Scientist: The target is a DUF2442 domain-containing protein from Rhodospirillales, with this sequence: MRTPRIKSVTTLPGFKLRLEWDVGQISVVDIADIIDRYEIFAPIRENPARFDQVTIGEYGYDLHWSDLMEIPCTQLWQRSQVQAAE

The starting binder is a nanobody, numbered sequentially along its chain: DVQLVESGGGSVQAGGSLRLSCAASGRTSDLRTLAWFRQAPGKEREFVVAILTSSGSTSYADSVKGRFTISVDNAKDTVYLQMNSLKPEDTAVYYCAAGRSSRTEEITMEYWGLGTQVTVSS

Predicted complex (target, then binder):
């Protein structure tokens, strides 16, 4: 089964993402740990309002906050499945 | 989607060599970056080496420069990691990774293998 692609994104407080997938599922994914851990996300830590400036990449393959700040749909999908099981 | 399967891991004495393979299958034509990462017990996963598919340009972590070499066989969709002069600190699970971005950060890598164990005994 292929990884679903991102159809829409809405940001929520606490570095959460509400994602609609092209298979019809809706997920709320917490990525606060990602924002905190990786150096490429330092601009968002320094200015949290930048989190709201997310865009969906070509064909829904990823999310971008800049040329450097990106997360692929594969990582977001995997996280959504783990968090939903809880 | 792309599937990555590592092989070639095992146990070796310090000073020895191993060659790891990563077979890629699926929609591989869009891949821009092929990489190896590793995770030692109790440590976070770390970058080892990457190659850009368009240029063949490589980048290596300082800890492996001169000892490790990445190569690609495009006809077989296979990535290799030749590891020479192995040290006990090279002991880790080695992961093949790939992505459509030219970025080589762990969080930007789109596809991952399950890993292959490398153990280097003193």
């Amino acid at each position: 089964m292929r990884t679903p692609r991102i159809k829409s994104v809405t940001t929520l407080p606490g570095f959460k993402l509400r994602l609609e997938w092209d298979v019809g599922q809706i997920s709320v994914v917490d990525i606060a740990d990602i924002i905190d851990r990786y150096e490429i996300f330092a601009p968002i830590r320094e200015n949290p309002a930048r989190f709201d400036q997310v865009t969906i990449g070509e064909y829904g393959y990823d999310l971008h906050w800049s040329d450097l700040m990106e997360i692929p749909c594969t990582q977001l999908w995997q996280r959504s499945q783990v968090q939903a099981a809880e | 989607d792309v599937q990555l399967v590592e092989s070639g891991g095992g146990s070796v004495q310090a000073g020895g060599s191993l060659r790891l393979s990563c077979a890629a299958s699926g929609r591989t034509s869009d891949l821009r970056t092929l990489a190896w990462f590793r995770q030692a017990p109790g440590k976070e996963r770390e970058f080892v080496v990457a190659i850009l598919t368009s240029s063949g340009s490589t980048s290596y972590a300082d800890s492996v420069k001169g000892r490790f070499t990445i190569s690609v066989d495009n006809a077989k969709d296979t990535v290799y990691l030749q590891m020479n002069s192995l040290k006990p600190e090279d002991t880790a699970v080695y992961y093949c990774a790939a992505g459509r971005s030219s970025r080589t950060e762990e969080i930007t890598m789109e596809y991952w293998g399950l890993g292959t164990q490398v153990t280097v005994s003193s």

Colleague: Every structure and outcome here is a model's prediction, and none has been measured.

Scientist: What happens if we change the binder's arginine 27 to leucine?

Colleague: Computed binding goes down. Arg27, in the CDR1 loop, hydrogen-bonds to the target's Tyr61. Leucine has no polar group to offer and makes no lasting contact with the target, though this mutant alone cannot tell us whether the missing bond is the cause. The starting design remains the incumbent.

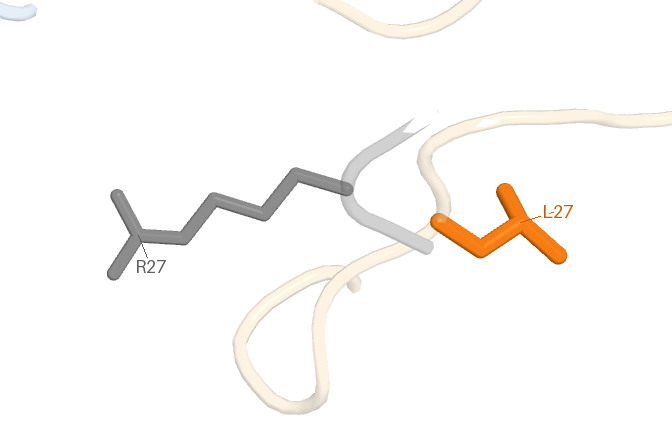
Arginine 27 to leucine, with the old binder laid onto the new pose, the old side chain gray and the new one orange; target residues, blue in these close-ups, are too distant to be drawn here. These views use one predicted model apiece and draw its polar contacts as dashes; the text goes by what most predictions agree on, which may be fewer bonds.

Scientist: What about threonine 108 to tyrosine, in CDR3?

Colleague: The calculation strongly disfavors it. Thr108 rests against Glu70, on a strand of the target. With tyrosine there, the model cannot place the binder reliably, so there are no new contacts to interpret. A large ring may simply not fit where the small threonine sits.

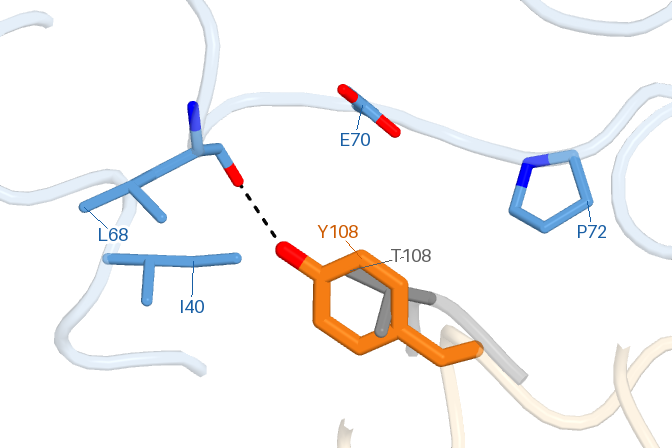
Threonine 108 to tyrosine, shown with the target's Ile40, Leu68, Glu70 and Pro72.

Scientist: Back in CDR1, how does arginine 27 to tyrosine fare?

Colleague: Computed binding is essentially unchanged, and the incumbent stays. Like leucine, tyrosine gives up the hydrogen bond to the target's Tyr61 and finds no stable replacement. That bond therefore looks dispensable, and the contacts don't explain why leucine does worse.

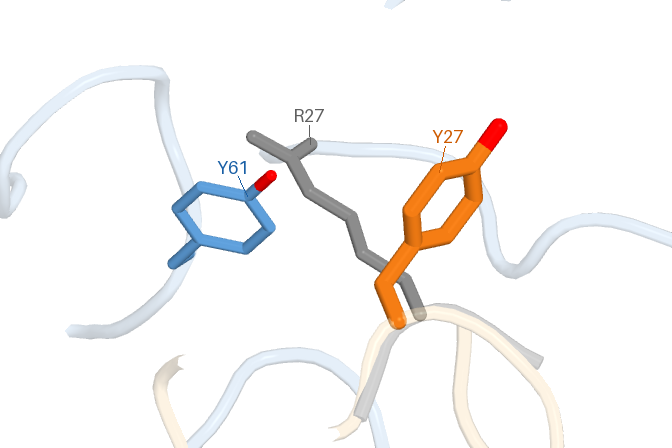
Arginine 27 to tyrosine, shown with the target's Tyr61.

Scientist: And next door, threonine 28 to isoleucine?

Colleague: Computed binding goes up, making this mutant the incumbent. Neither side chain has a consistent contact with the target, and the differences appear in CDR3. The binder's Arg103 now lies against the target's Glu70, while its Arg100 comes near the target's Arg5, a pairing of like charges. The gain may be indirect, perhaps through how the loops settle.

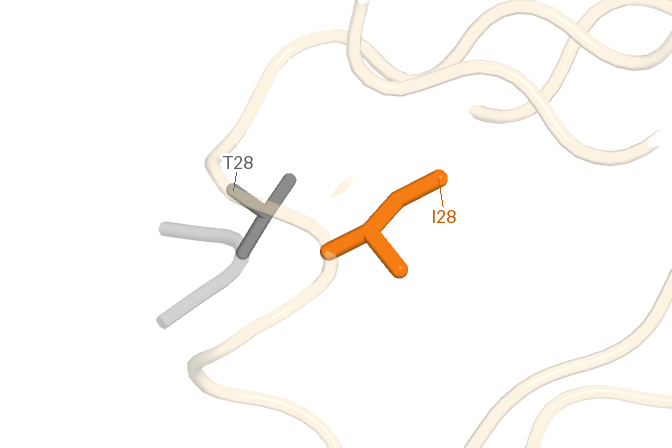
Threonine 28 to isoleucine, with the old binder laid onto the new pose and no target residue near enough to be drawn.

Scientist: With Ile28 carried forward, what does glutamate 105 to arginine do?

Colleague: It sends computed binding sharply down. Glu105, in CDR3, leans on Ile40 in a target loop, and the mutant has no dependable docked position. Arginine both reverses the charge and lengthens the side chain, and either could be the trouble.

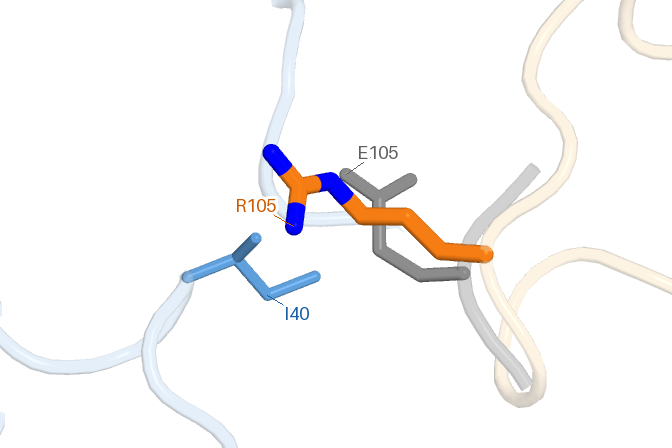
Glutamate 105 to arginine, shown with the target's Ile40.

Scientist: Suppose we take glutamate 105 to tryptophan instead.

Colleague: That is also heavily disfavored by the calculation. A hydrophobic ring might seem a natural partner for the target's Ile40, yet the placement of the binder again becomes uncertain. Both replacements are larger than glutamate and lack its negative charge, so I infer that its size, its charge or both matter.

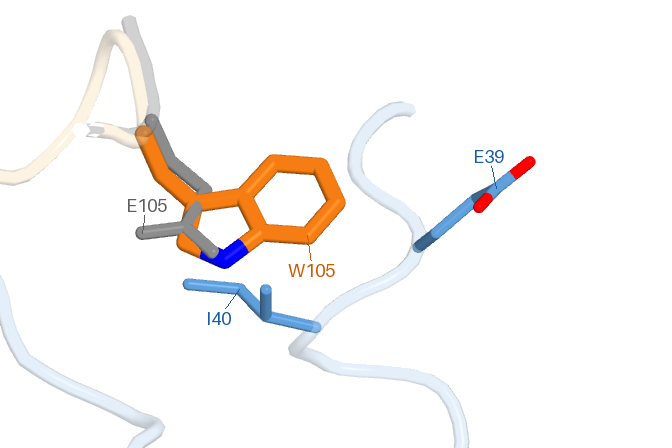
Glutamate 105 to tryptophan, with the mutant laid onto the earlier design's pose beside the target's Glu39 and Ile40.

Scientist: How about isoleucine 107 to valine?

Colleague: Computed binding drops. Ile107 of CDR3 nestles among the target's Ile34, Tyr38 and Ile71, while its backbone hydrogen-bonds to Gln75. Valine keeps that bond and the contacts with Tyr38 and Ile71, but touches Phe41 in place of Ile34. The binder's Arg103 also leaves the target's Glu70. Being a carbon shorter, valine probably fills this hydrophobic site less well.

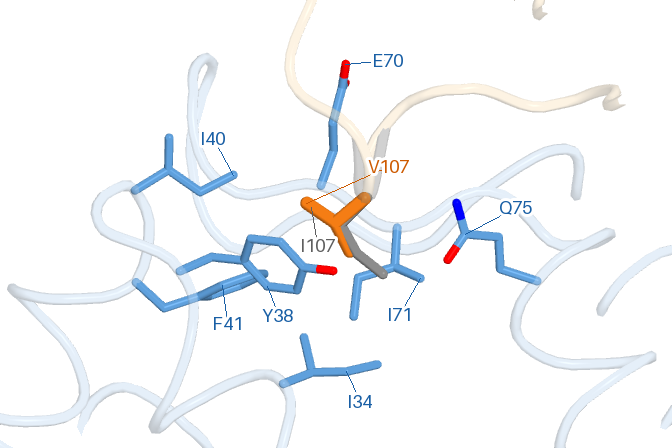
Isoleucine 107 to valine, shown among the target's Ile34, Tyr38, Ile40, Phe41, Glu70, Ile71 and Gln75.

Scientist: And going larger, isoleucine 107 to phenylalanine?

Colleague: Here computed binding falls steeply. The ring keeps isoleucine's hydrophobic partners and adds the target's Ile40 and Phe41, but the backbone bond to Gln75 disappears. The rest of the loop shifts too. Ser101 loses its hydrogen bond to the target's Glu70, Arg103 trades the target's Leu68 for Ile40, and Glu105 meets the target's Tyr38. The ring seems to gain its extra contacts by pushing CDR3 out of position.

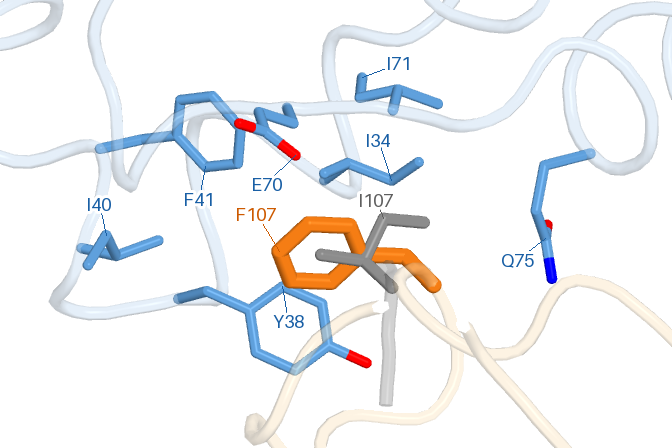
Isoleucine 107 to phenylalanine, shown among the target's Ile34, Tyr38, Ile40, Phe41, Glu70, Ile71 and Gln75.

Scientist: What comes of threonine 108 to phenylalanine?

Colleague: The calculation disfavors it by a wide margin. The incumbent holds threonine against the target's Glu70, whereas this mutant yields no trustworthy arrangement of the complex. Since tyrosine behaves the same way, its hydroxyl is unlikely to be the culprit. Aromatic bulk, or the loss of threonine's own shape and polarity, would fit both results.

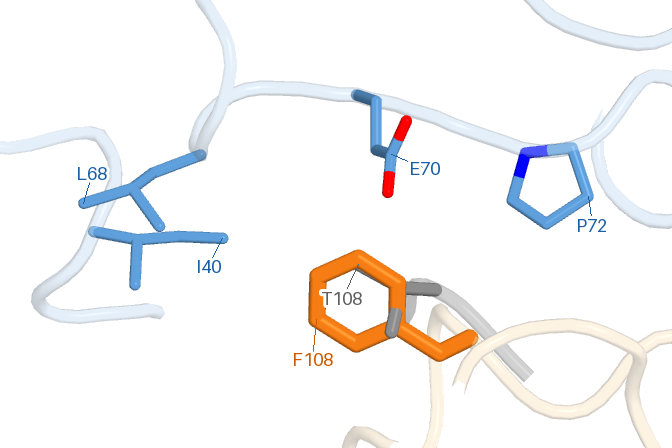
Threonine 108 to phenylalanine, shown with the target's Ile40, Leu68, Glu70 and Pro72.

Scientist: One residue along, what about methionine 109 to phenylalanine?

Colleague: Computed binding goes down. Met109 engages the target through a backbone hydrogen bond to Gln75, which phenylalanine preserves. However, the binder's Glu106 and Ile107 lose their own backbone bonds to Gln75, with Ile107 now just resting against it, and Arg103 parts from the target's Glu70. This suggests that a side chain can matter by shaping the loop, even when only its backbone meets the target.

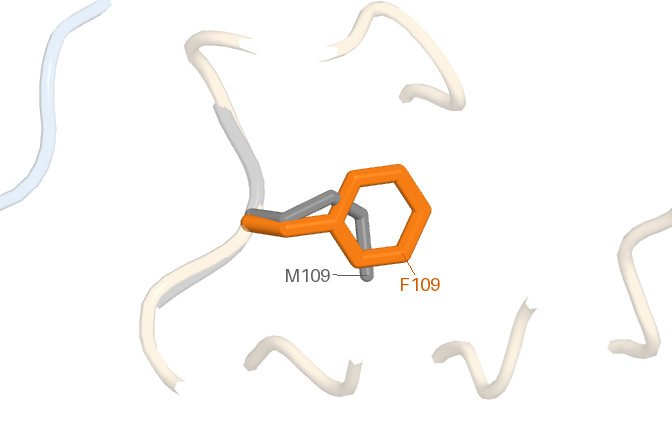
Methionine 109 to phenylalanine, with no target residue near enough to be drawn.

Scientist: How does the calculation treat arginine 100 to lysine?

Colleague: It is strongly disfavored. Arg100, in CDR3, lies against the target's Tyr61 and near its Arg5. Lysine stays close to that like charge but no longer touches Tyr61. Arginine's flat guanidinium group suits an aromatic neighbor and offers more hydrogen bonding than lysine's amine, so positive charge alone appears insufficient.

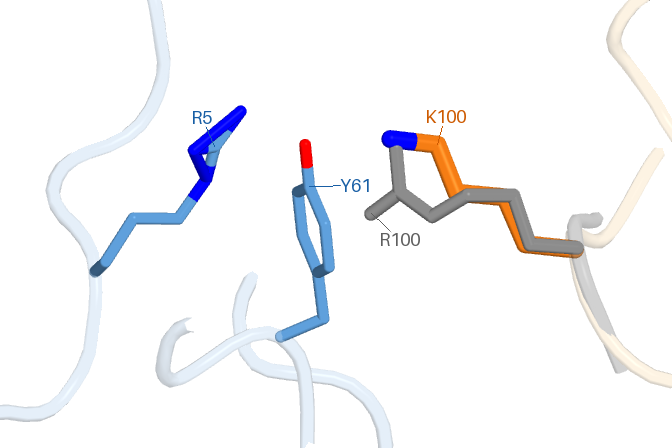
Arginine 100 to lysine, shown with the target's Arg5 and Tyr61.

Scientist: At the end of CDR3, what does tyrosine 111 to arginine give?

Colleague: A decline in computed binding. Tyr111 sits against Thr74, in a target helix. Arginine abandons that contact and hydrogen-bonds to the target's Thr3. Meanwhile the binder's Arg103 leaves the target's Glu70, and its Arg100 moves away from the target's Arg5. The new bond apparently cannot make up for the ring.

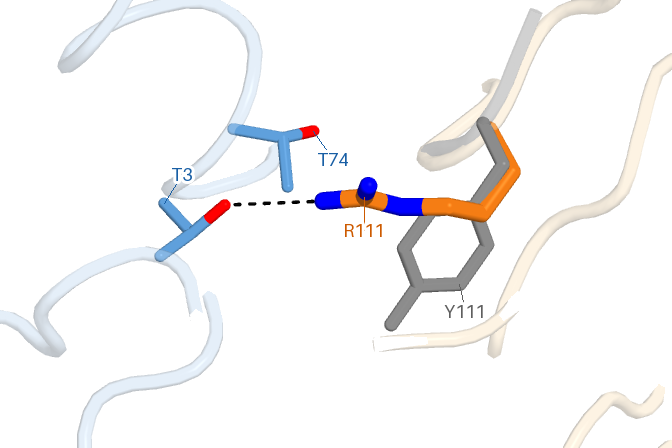
Tyrosine 111 to arginine, shown with the target's Thr3 and Thr74.

Scientist: And tyrosine 111 to alanine?

Colleague: This too is disfavored by the calculation. Alanine makes no persistent contact with the target, and the neighboring Glu110 also stops pressing against the target's Thr74. The binder's Arg100 and Arg103 lose the same partners as in the previous mutant. Taken together, these mutants suggest that the ring covers Thr74 and helps steady the loop.

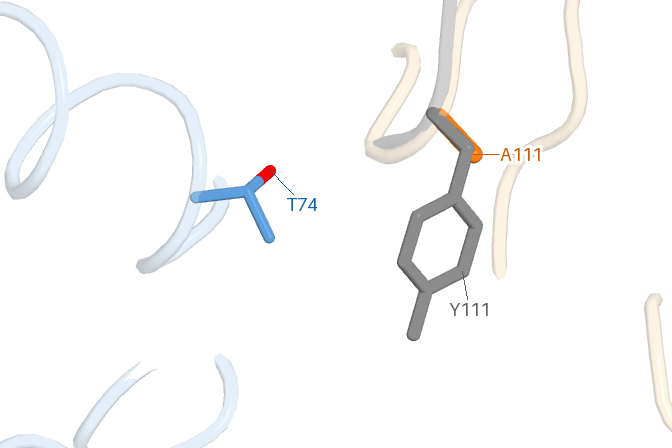
Tyrosine 111 to alanine, shown with the target's Thr74.

Scientist: What happens with glutamate 110 to aspartate?

Colleague: The calculation favors it, and it becomes the incumbent, with Ile28 retained. Glu110 touches the target's Pro72 and Thr74, and its backbone hydrogen-bonds to Thr74. The shorter aspartate keeps Pro72 and the backbone bond but no longer rests on Thr74. The binder's Arg100 also draws away from the target's Arg5, which might ease repulsion. That separation occurs in the disfavored Tyr111 mutants as well, so it is a tentative explanation.

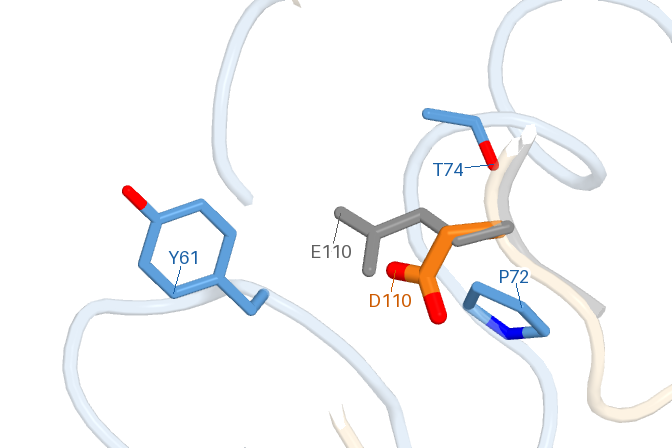
Glutamate 110 to aspartate, shown with the target's Tyr61, Pro72 and Thr74.

Scientist: On that background, what about methionine 109 to valine?

Colleague: Computed binding plunges. Methionine's backbone bonds to the target's Gln75, but with valine the model settles on no reliable complex. Valine branches right beside the backbone, and phenylalanine carries a rigid ring. Perhaps neither can support the loop as the flexible, unbranched methionine does.

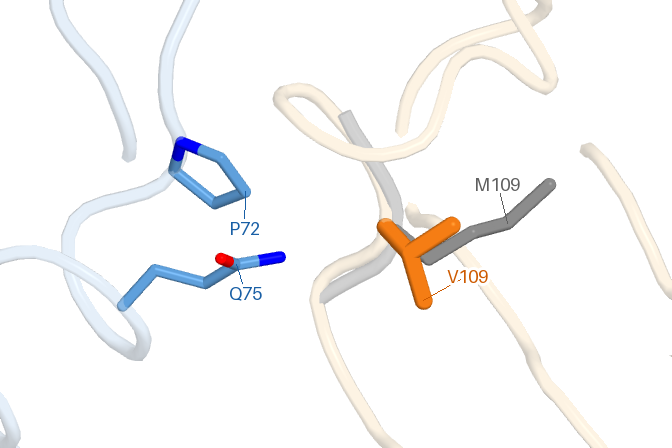
Methionine 109 to valine, with the mutant laid onto the earlier design's pose beside the target's Pro72 and Gln75.

Scientist: How does arginine 100 to methionine come out?

Colleague: It is sharply disfavored by the calculation. Methionine lies against the target's Tyr61 just as arginine does, so the contacts don't account for the drop. Lysine keeps the charge and methionine keeps the contact, yet both fare much worse. I infer that the guanidinium group itself matters.

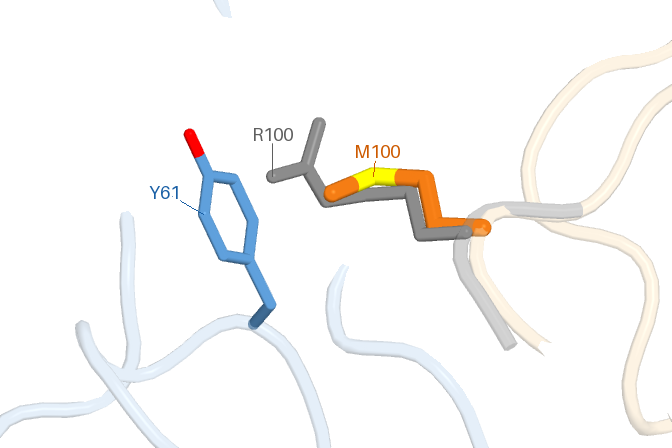
Arginine 100 to methionine, shown with the target's Tyr61.

Scientist: And aspartate 110 to isoleucine?

Colleague: Computed binding holds about level, so the incumbent keeps aspartate. Isoleucine preserves the Pro72 contact and the backbone bond to Thr74, and its side chain also reaches the target's Tyr61 and Thr74. The extra hydrophobic contact brings no clear gain, but a negative charge seems unnecessary here. Both residues are shorter than glutamate, which may be what suits the site.

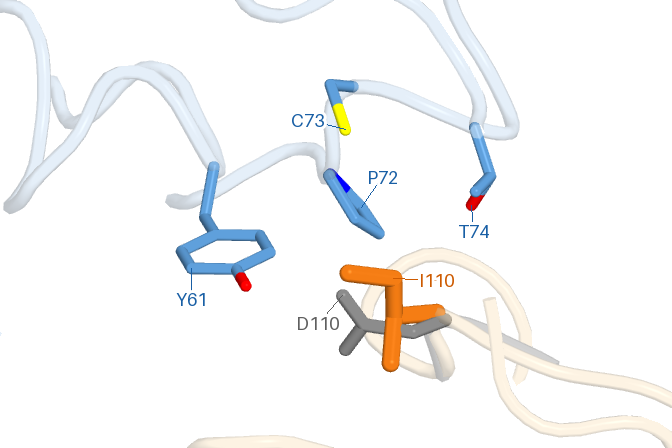
Aspartate 110 to isoleucine, shown with the target's Tyr61, Pro72, Cys73 and Thr74.

Scientist: Which design is best overall, then?

Colleague: The one combining threonine 28 to isoleucine with glutamate 110 to aspartate. Its computed binding is far above that of the starting design, and its interface is predicted with confidence. Its sequence is: DVQLVESGGGSVQAGGSLRLSCAASGRISDLRTLAWFRQAPGKEREFVVAILTSSGSTSYADSVKGRFTISVDNAKDTVYLQMNSLKPEDTAVYYCAAGRSSRTEEITMDYWGLGTQVTVSS

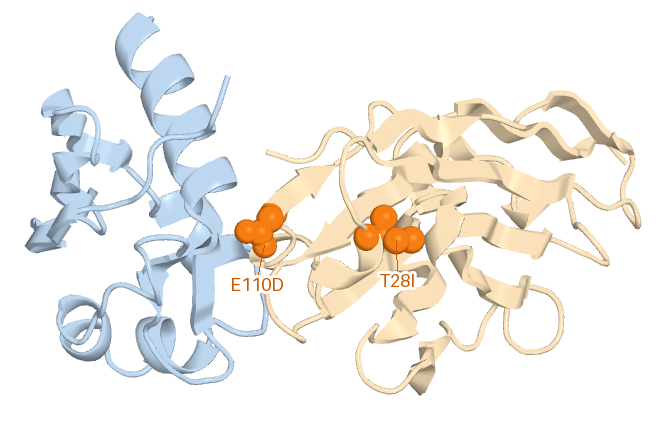
The whole final complex, with the target pale blue, the binder pale orange and the side chains that differ from the start as orange spheres.

Scientist: So what does this target want from a binder?

Colleague: The predictions favor a closely fitted CDR3 whose backbone hydrogen-bonds to the target's helix, with binder positions 106, 107 and 109 meeting Gln75 and position 110 meeting Thr74. At 107 they prefer isoleucine, a medium-sized aliphatic side chain, for the target's Ile34, Tyr38 and Ile71. Around it they favor arginine at 100 against Tyr61, glutamate at 105 beside Ile40, the small threonine at 108 on Glu70, flexible methionine at 109 and tyrosine at 111 over Thr74. Position 110 accepts aspartate or isoleucine, and isoleucine at 28 appears to help from outside the interface.

Other modelled contacts are untested by mutation. The binder's Glu106 forms a salt bridge with the target's Arg37 and a hydrogen bond with Tyr38. Its Ser101 hydrogen-bonds to the target's Glu70, and its Arg103 lies on Leu68 and Glu70. Its framework Asp1 meets the target's Arg2 and Thr3.

The calculation argues against aromatic rings at binder positions 107 to 109, larger side chains at 105, valine at 107 or 109, leucine at 27, and giving up Arg100 or Tyr111. Above all, it disfavors added bulk that costs the loop its backbone hydrogen bonds to the target.